# Designing a minibinder for ribosomal protein L7Ae

The target is L7Ae from Bacillota, a 50S ribosomal protein belonging to a family of RNA-binding proteins. Its binding site in this study is mostly helical, with a hydrophobic middle and charged edges. The binder is a 66-residue miniprotein that lays two helices against it.

Target sequence: MNSGALWMASKVANTLGLAKRAGFVLVGSKMMDGIRTRKLSAVILATDASERTKKVVNDKCRYYEIPCYEHLSMPELSSALGFSHIAAVGITDEGFAKLAAASIEMR

Starting binder: MSKEEFRKKIREYLRQFLEFLKKIKERAKKNGMSKEEVERKADKEFERMMKKLEKVLEEEEEEEEN

Here is the predicted structure of the unmutated complex.
């Protein structure tokens, strides 16, 4: 592991890991349904997701007024949540969403 | 503990952390503290909060086993 990257592992990643343990994370089709039903308080979209994926997620989030933040690479996001190959994650809890947003601002 | 009680504990700990961030940002403006110093202090407080949240989750998991 790159030692400089240890402190670059964002507080966002730690927040997401805890949110997943608490049952406040949706991915894949469940995340997309969560956007449509306004069930999510925020979406984290990987910085290296495909442009098609970014467009779909950003357009949906804009339409349904869900905050969407581009933060973390796909490997970082997948590692934080213990999934393989995810490009985005939805947070269902307002508190964790606010913490994630604050953590992104502190970078 | 119920899912709702767990969410309340998480929200309280997060509220305390967000209040800390507000205060340290205000102090940084007055004292000229660098963005990096603010981040270091925030990281330490974040780790403290995460340990509290992890303990709450561990208690929840242990109660399910009993």
């Amino acid at each position: 592991m790159n030692s400089g990257a240890l402190w670059m592992a964002s507080k966002v990643a730690n927040t997401l890991g805890l949110a997943k343990r608490a049952g406040f994370v949706l991915v894949g089709s469940k995340m997309m349904d969560g956007i449509r039903t306004r069930k999510l308080s925020a979406v984290i979209l990987a910085t290296d997701a495909s442009e098609r994926t970014k467009k779909v997620v950003n357009d949906k989030c804009r339409y349904y007024e869900i905050p969407c933040y581009e933060h973390l690479s796909m490997p970082e996001l997948s590692s934080a949540l213990g999934f393989s190959h995810i490009a985005a994650v939805g947070i269902t809890d307002e508190g964790f969403a606010k913490l994630a947003a604050a953590s992104i601002e502190m970078r | 503990m119920s899912k709702e009680e767990f969410r309340k504990k998480i929200r309280e700990y997060l509220r305390q952390f967000l209040e800390f961030l507000k205060k340290i940002k205000e102090r940084a403006k007055k004292n000229g503290m660098s963005k990096e110093e603010v981040e270091r202090k925030a990281d330490k407080e974040f780790e403290r909060m995460m340990k509290k949240l992890e303990k709450v989750l561990e208690e929840e998991e242990e109660e399910e086993e009993n």

The site's hydrophobic residues include target Leu18, Ala22, Phe24, Phe96 and Leu99, while target Lys11, Arg21 and Asp93 supply charges. Each trial makes substitutions in the running best, which is initially the starting binder. All structures and outcomes here are computed predictions, not measurements.

## 1. What is the predicted effect of p.Glu61Leu on binding?

Predicted binding is essentially unaltered, so the starting design stays. Binder Glu61, in helix 2, forms a salt bridge with target Arg21, whereas leucine makes no lasting contact. Binder Glu54 picks up a bridge to the same arginine, which may make up for the loss.

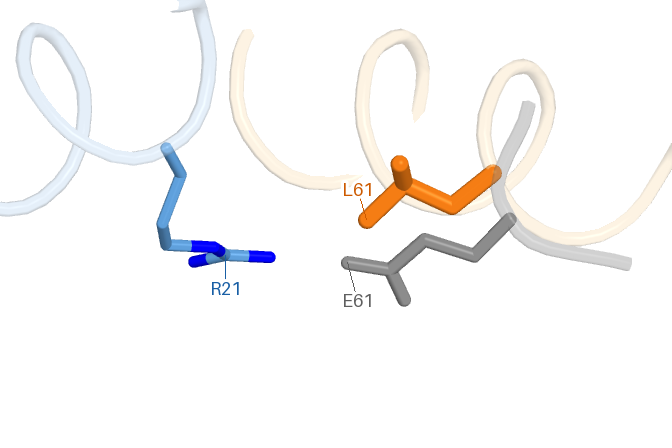
p.Glu61Leu beside target Arg21, with the old side chain gray, the new one orange and target residues blue. Dashes in these pictures mark polar contacts in a single prediction; the description keeps to bonds found in a majority of the models.

## 2. Where does p.Lys3Ala/p.Glu39Ala land relative to the running best?

It is predicted to be on par, and is not kept. Binder position 3, in helix 1, has no stable target contact as lysine or alanine. In helix 2, Glu39 rests against target Arg107, which alanine only grazes. That peripheral contact appears to matter little.

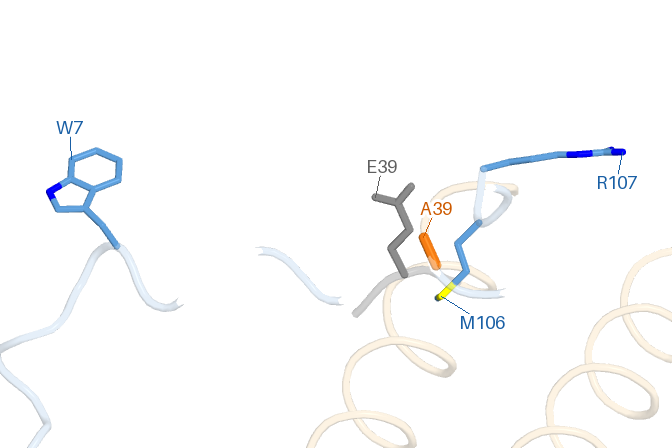
p.Glu39Ala with target Trp7, Met106 and Arg107.

## 3. Does p.Phe17Tyr/p.Leu57Ile help or hurt?

The pair is predicted to help, and becomes the running best. In binder helix 1, Tyr17 lies against target Leu99 just as phenylalanine does. In helix 2, Ile57 keeps leucine's contacts with target Leu18, Arg21 and Ala22. Binder Glu54 also gains a salt bridge to target Arg21.

Both substitutions are conservative, one adding a hydroxyl and the other moving a branch point, so they may refine an existing fit. Neither can be credited separately.

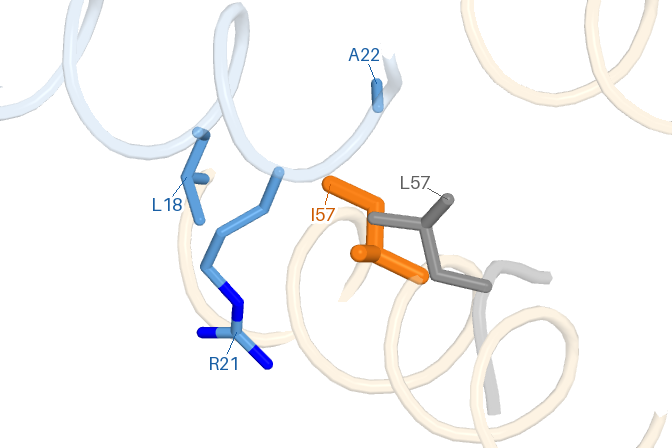
p.Leu57Ile with target Leu18, Arg21 and Ala22.

## 4. How does p.Glu47Leu change predicted binding?

It leaves predicted binding about as is, and the running best stands. Binder position 47, in helix 2, makes no persistent target contact with either side chain. A hydrophobic residue presumably offers little without a surface to bury itself against.

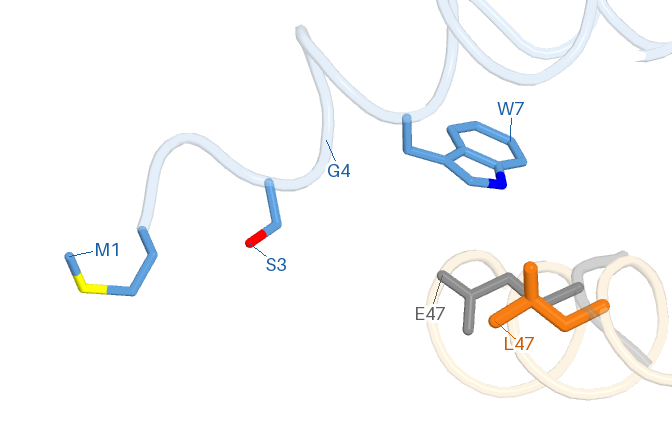
p.Glu47Leu with target Met1, Ser3, Gly4 and Trp7.

## 5. Is p.Arg7Ser/p.Glu54Pro predicted to strengthen or weaken binding?

It is predicted to weaken binding severely, and is discarded. In the running best, binder Arg7 in helix 1 leans on target Phe24 and pairs with target Asp93. Binder Glu54 in helix 2 touches target Leu18 and bridges to target Arg21.

The variant cannot be placed on the target reliably, so its contacts are unknown. Serine lacks arginine's reach and charge, while proline removes an acid and tends to kink a helix. Either or both could be responsible.

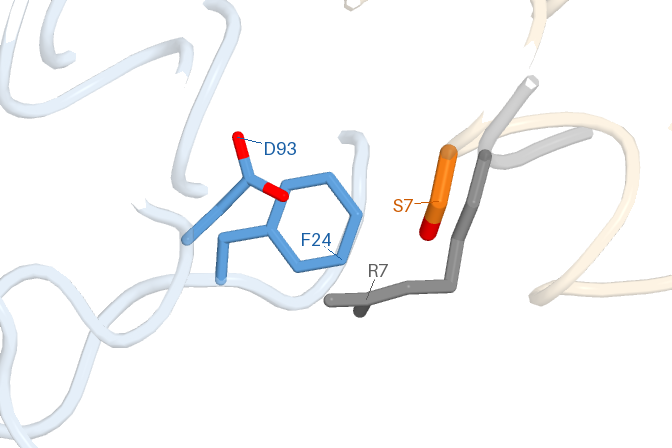
p.Arg7Ser with target Phe24 and Asp93, the variant overlaid on the earlier design's pose.

## 6. Would p.Asp43Ala disrupt binding?

Yes, predicted binding is weaker, and aspartate stays. Binder Asp43, in helix 2, forms a salt bridge with target Lys11; alanine has no steady partner there. Because this substitution comes alone, it is good evidence that the charge pair contributes in the model.

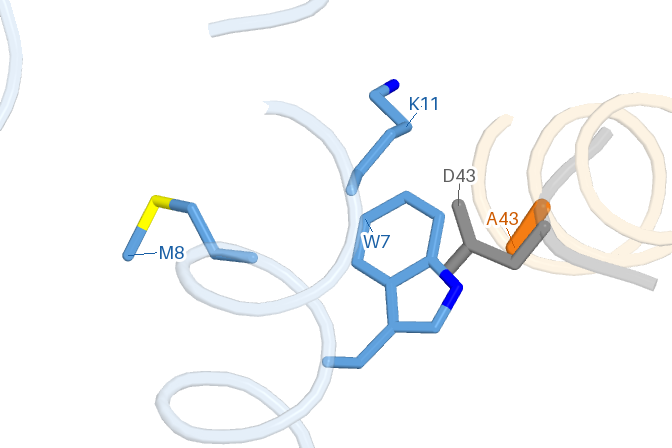
p.Asp43Ala with target Trp7, Met8 and Lys11.

## 7. What effect is p.Arg40Asn expected to have?

Predicted binding is much the same, so it is not adopted. Although binder position 40 lies about one turn from Asp43 in helix 2, neither arginine nor asparagine engages the target. Its positive charge seems dispensable.

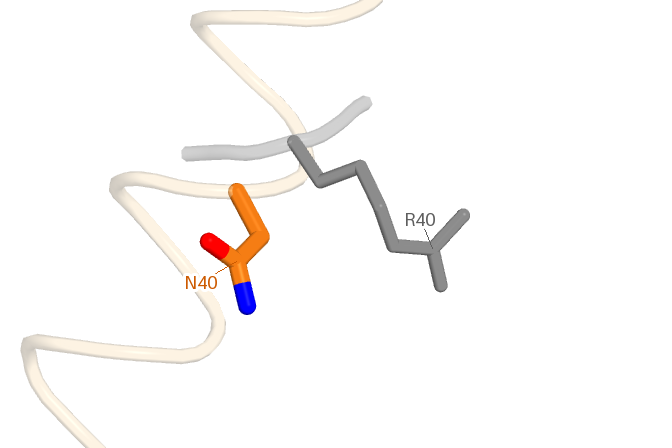
p.Arg40Asn, with no target residue near enough to be drawn.

## 8. Where does p.Phe46Leu/p.Met50Val fall against the running best?

It is predicted to fall below it, and is dropped. Both positions lie in binder helix 2. Phe46 reaches target Lys11 and Leu99, but leucine keeps only Lys11. Met50 reaches target Asn14 and Leu18, but valine keeps only Leu18. The bridge from binder Glu54 to target Arg21 also disappears.

Smaller side chains probably leave this stretch underfilled, though the cost cannot be divided between them.

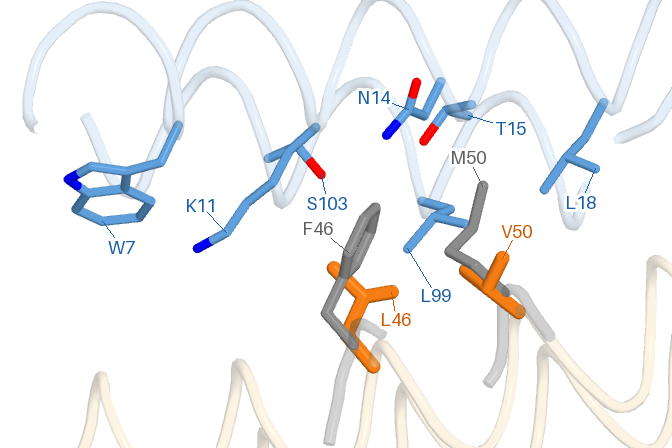
p.Phe46Leu/p.Met50Val with target residues including Lys11, Asn14, Leu18 and Leu99.

## 9. Does p.Lys44Met help or hurt?

Neither, according to the prediction, and lysine remains. Methionine offers a similarly long side chain without the charge, but at this position in binder helix 2, neither holds a contact with the target.

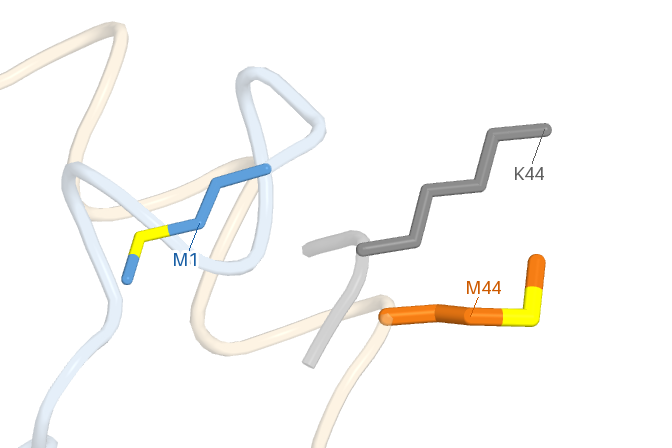
p.Lys44Met with target Met1.

## 10. What does p.Lys44Val do to predicted binding?

Predicted binding stays about where it is, and the running best is unchanged. Short, branched valine also finds no regular partner on the target. With quite different side chains performing alike, binder position 44 looks uninvolved in recognition.

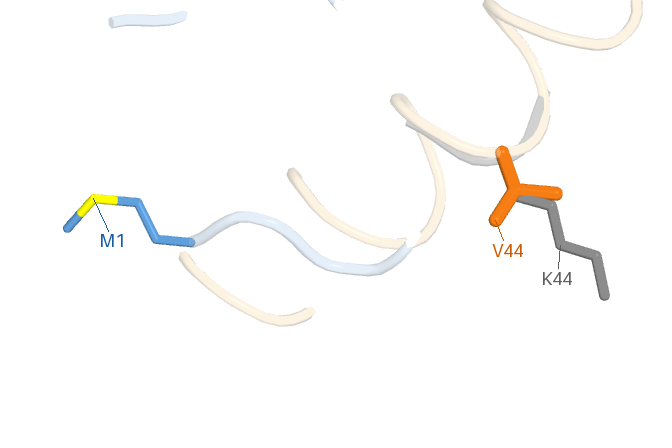
p.Lys44Val with target Met1.

## 11. Is p.Leu14Tyr/p.Glu61Gln predicted to strengthen or weaken binding?

It is predicted to weaken binding, and is set aside. Binder Leu14, in helix 1, sits against target Gly95 and Leu99; tyrosine keeps Gly95 but meets target Lys98 in place of Leu99. Binder Gln61 trades glutamate's salt bridge for a hydrogen bond to the backbone of target Arg21.

Elsewhere, binder Tyr17 loses target Leu99, while binder Ile10 and Glu54 gain packing against target Gly95 and Arg21, respectively. Since removing the charge at position 61 is tolerated in trial 1, a bulky ring shifting helix 1 is a plausible cause, although it is not tested alone.

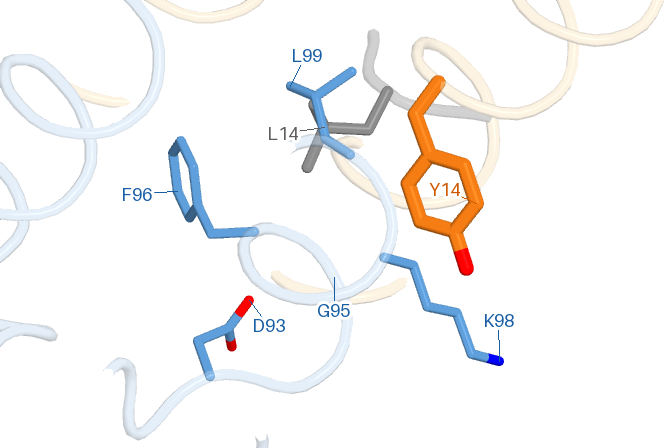
p.Leu14Tyr with target Asp93, Gly95, Phe96, Lys98 and Leu99.

## 12. Would p.Phe46Val/p.Glu58Leu disrupt binding?

Yes, predicted binding drops sharply, and the pair is rejected. In helix 2 of the running best, Phe46 spans target Lys11 and Leu99, while Glu58 only brushes target Arg21. The variant yields no trustworthy bound arrangement to inspect.

Losing the large ring is the likelier cause, which would agree with trial 8. Still, both trials change another residue too, and here an acid near an arginine is also lost.

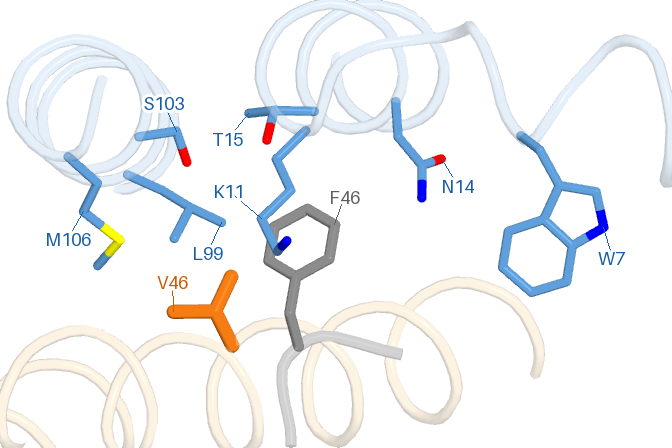
p.Phe46Val with target residues including Lys11, Asn14, Leu99 and Met106.

## 13. What is the predicted effect of p.Asp43Ser/p.Met50Leu?

Predicted binding suffers, so neither is carried forward. Binder Ser43 hydrogen-bonds to target Lys11 but cannot supply aspartate's salt bridge. Binder Leu50 retains target Leu18 and loses target Asn14, as valine does in trial 8.

Trial 6 suggests that losing the charge could be enough to explain this. Methionine's longer reach may matter as well.

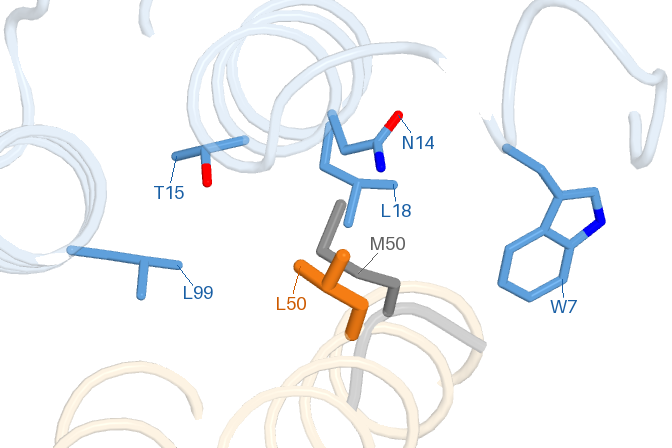
p.Met50Leu with target Trp7, Asn14, Thr15, Leu18 and Leu99.

## 14. Where does p.Leu14Gln land relative to the running best?

It is predicted to land above it, and takes over as the running best. Binder Gln14 stays against target Gly95 but gives up leucine's contact with target Leu99, so the contacts do not explain the gain.

A slim polar side chain may suit the exposed backbone around a glycine. The result also suggests that losing Leu99 from this position is not, by itself, the trouble in trial 11.

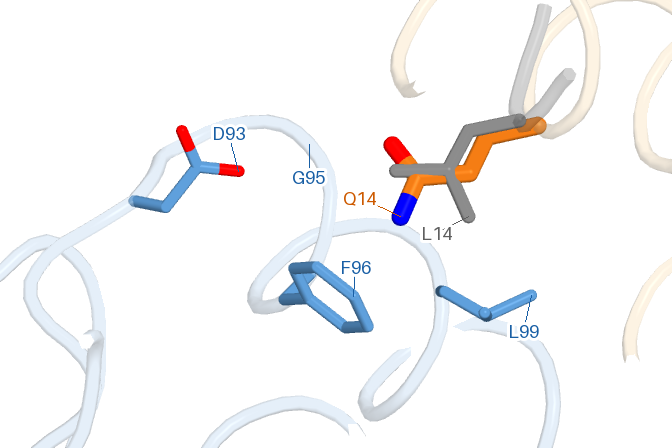
p.Leu14Gln with target Asp93, Gly95, Phe96 and Leu99.

## 15. Does p.Met49Trp help or hurt?

It is predicted to hurt, and methionine stays. Binder Met49, in helix 2, touches target Leu99; tryptophan adds target Leu18 and Phe96. Binder Gln14 gains a hydrogen bond to target Asp93, and both Gln14 and binder Leu18 now reach target Leu99.

These extra contacts do not account for the decline. Perhaps the rigid ring crowds a space that flexible methionine fills comfortably.

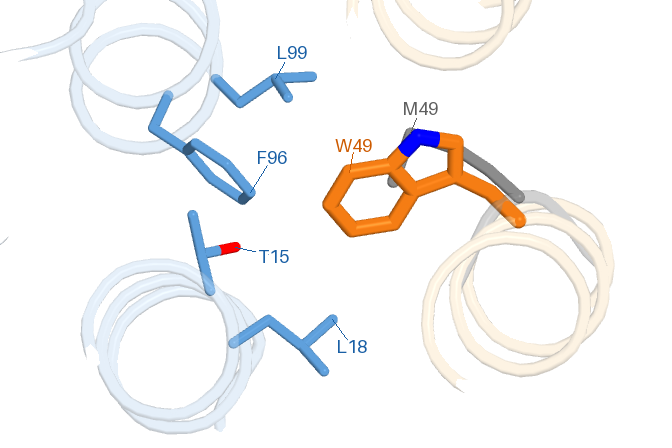
p.Met49Trp with target Thr15, Leu18, Phe96 and Leu99.

## 16. How does p.Arg11His change predicted binding?

It boosts predicted binding, and is kept. Binder Arg11, in helix 1, forms a salt bridge with target Asp93. Histidine instead hydrogen-bonds to that aspartate and nestles against it. The compact ring may fit more closely, while binder Arg7 remains available to pair with the negative charge.

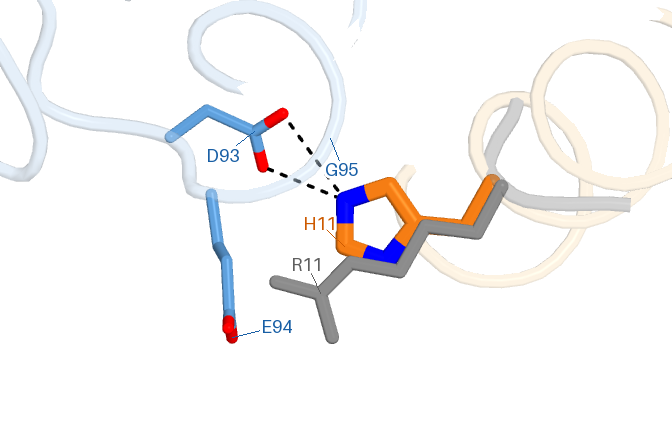
p.Arg11His with target Asp93, Glu94 and Gly95.

## The resulting design

The overall best is p.Arg11His/p.Leu14Gln/p.Phe17Tyr/p.Leu57Ile. Its predicted binding is far better than the starting binder's, and its interface is modelled with confidence.

Final binder: MSKEEFRKKIHEYQRQYLEFLKKIKERAKKNGMSKEEVERKADKEFERMMKKLEKVIEEEEEEEEN

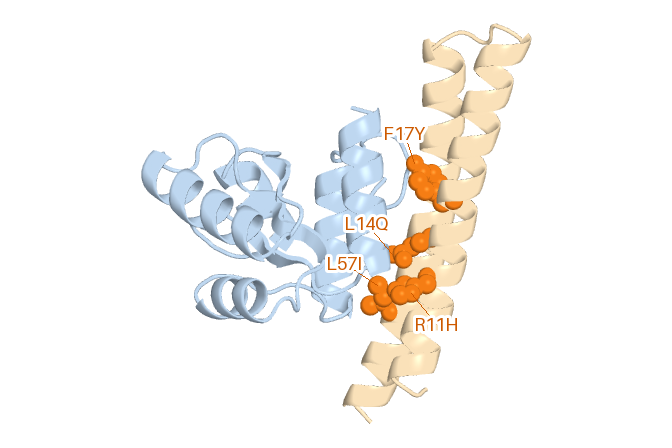
The final complex, with the target pale blue, the binder pale orange and side chains that differ from the start as orange spheres.

## What this target wants

The predictions favor a snug hydrophobic center. Binder Phe6, Ile10, Tyr17, Met49, Leu53 and Ile57 together cover target Leu18, Ala22, Phe24, Phe96 and Leu99, though positions 6, 10 and 53 are untested. A large ring at binder position 46 and a long methionine at 50 also appear preferred, on the evidence of paired substitutions.

Around that center, the predictions favor complementary polar residues: binder Asp43 for target Lys11, binder Arg7 and His11 for target Asp93, and binder Gln14 against target Gly95. Binder Glu54, Glu58 and Glu61 all pair with target Arg21, although Glu61 is replaceable in the starting design. Binder positions 3, 39, 40, 44 and 47 tolerate the changes tried.

The computed results argue against neutralizing binder Asp43 or placing tryptophan at 49. Less certainly, they discourage shrinking Phe46 or Met50, tyrosine at 14, serine at 7 and proline at 54. On this surface, a well-matched side chain appears to count for more than a longer list of contacts.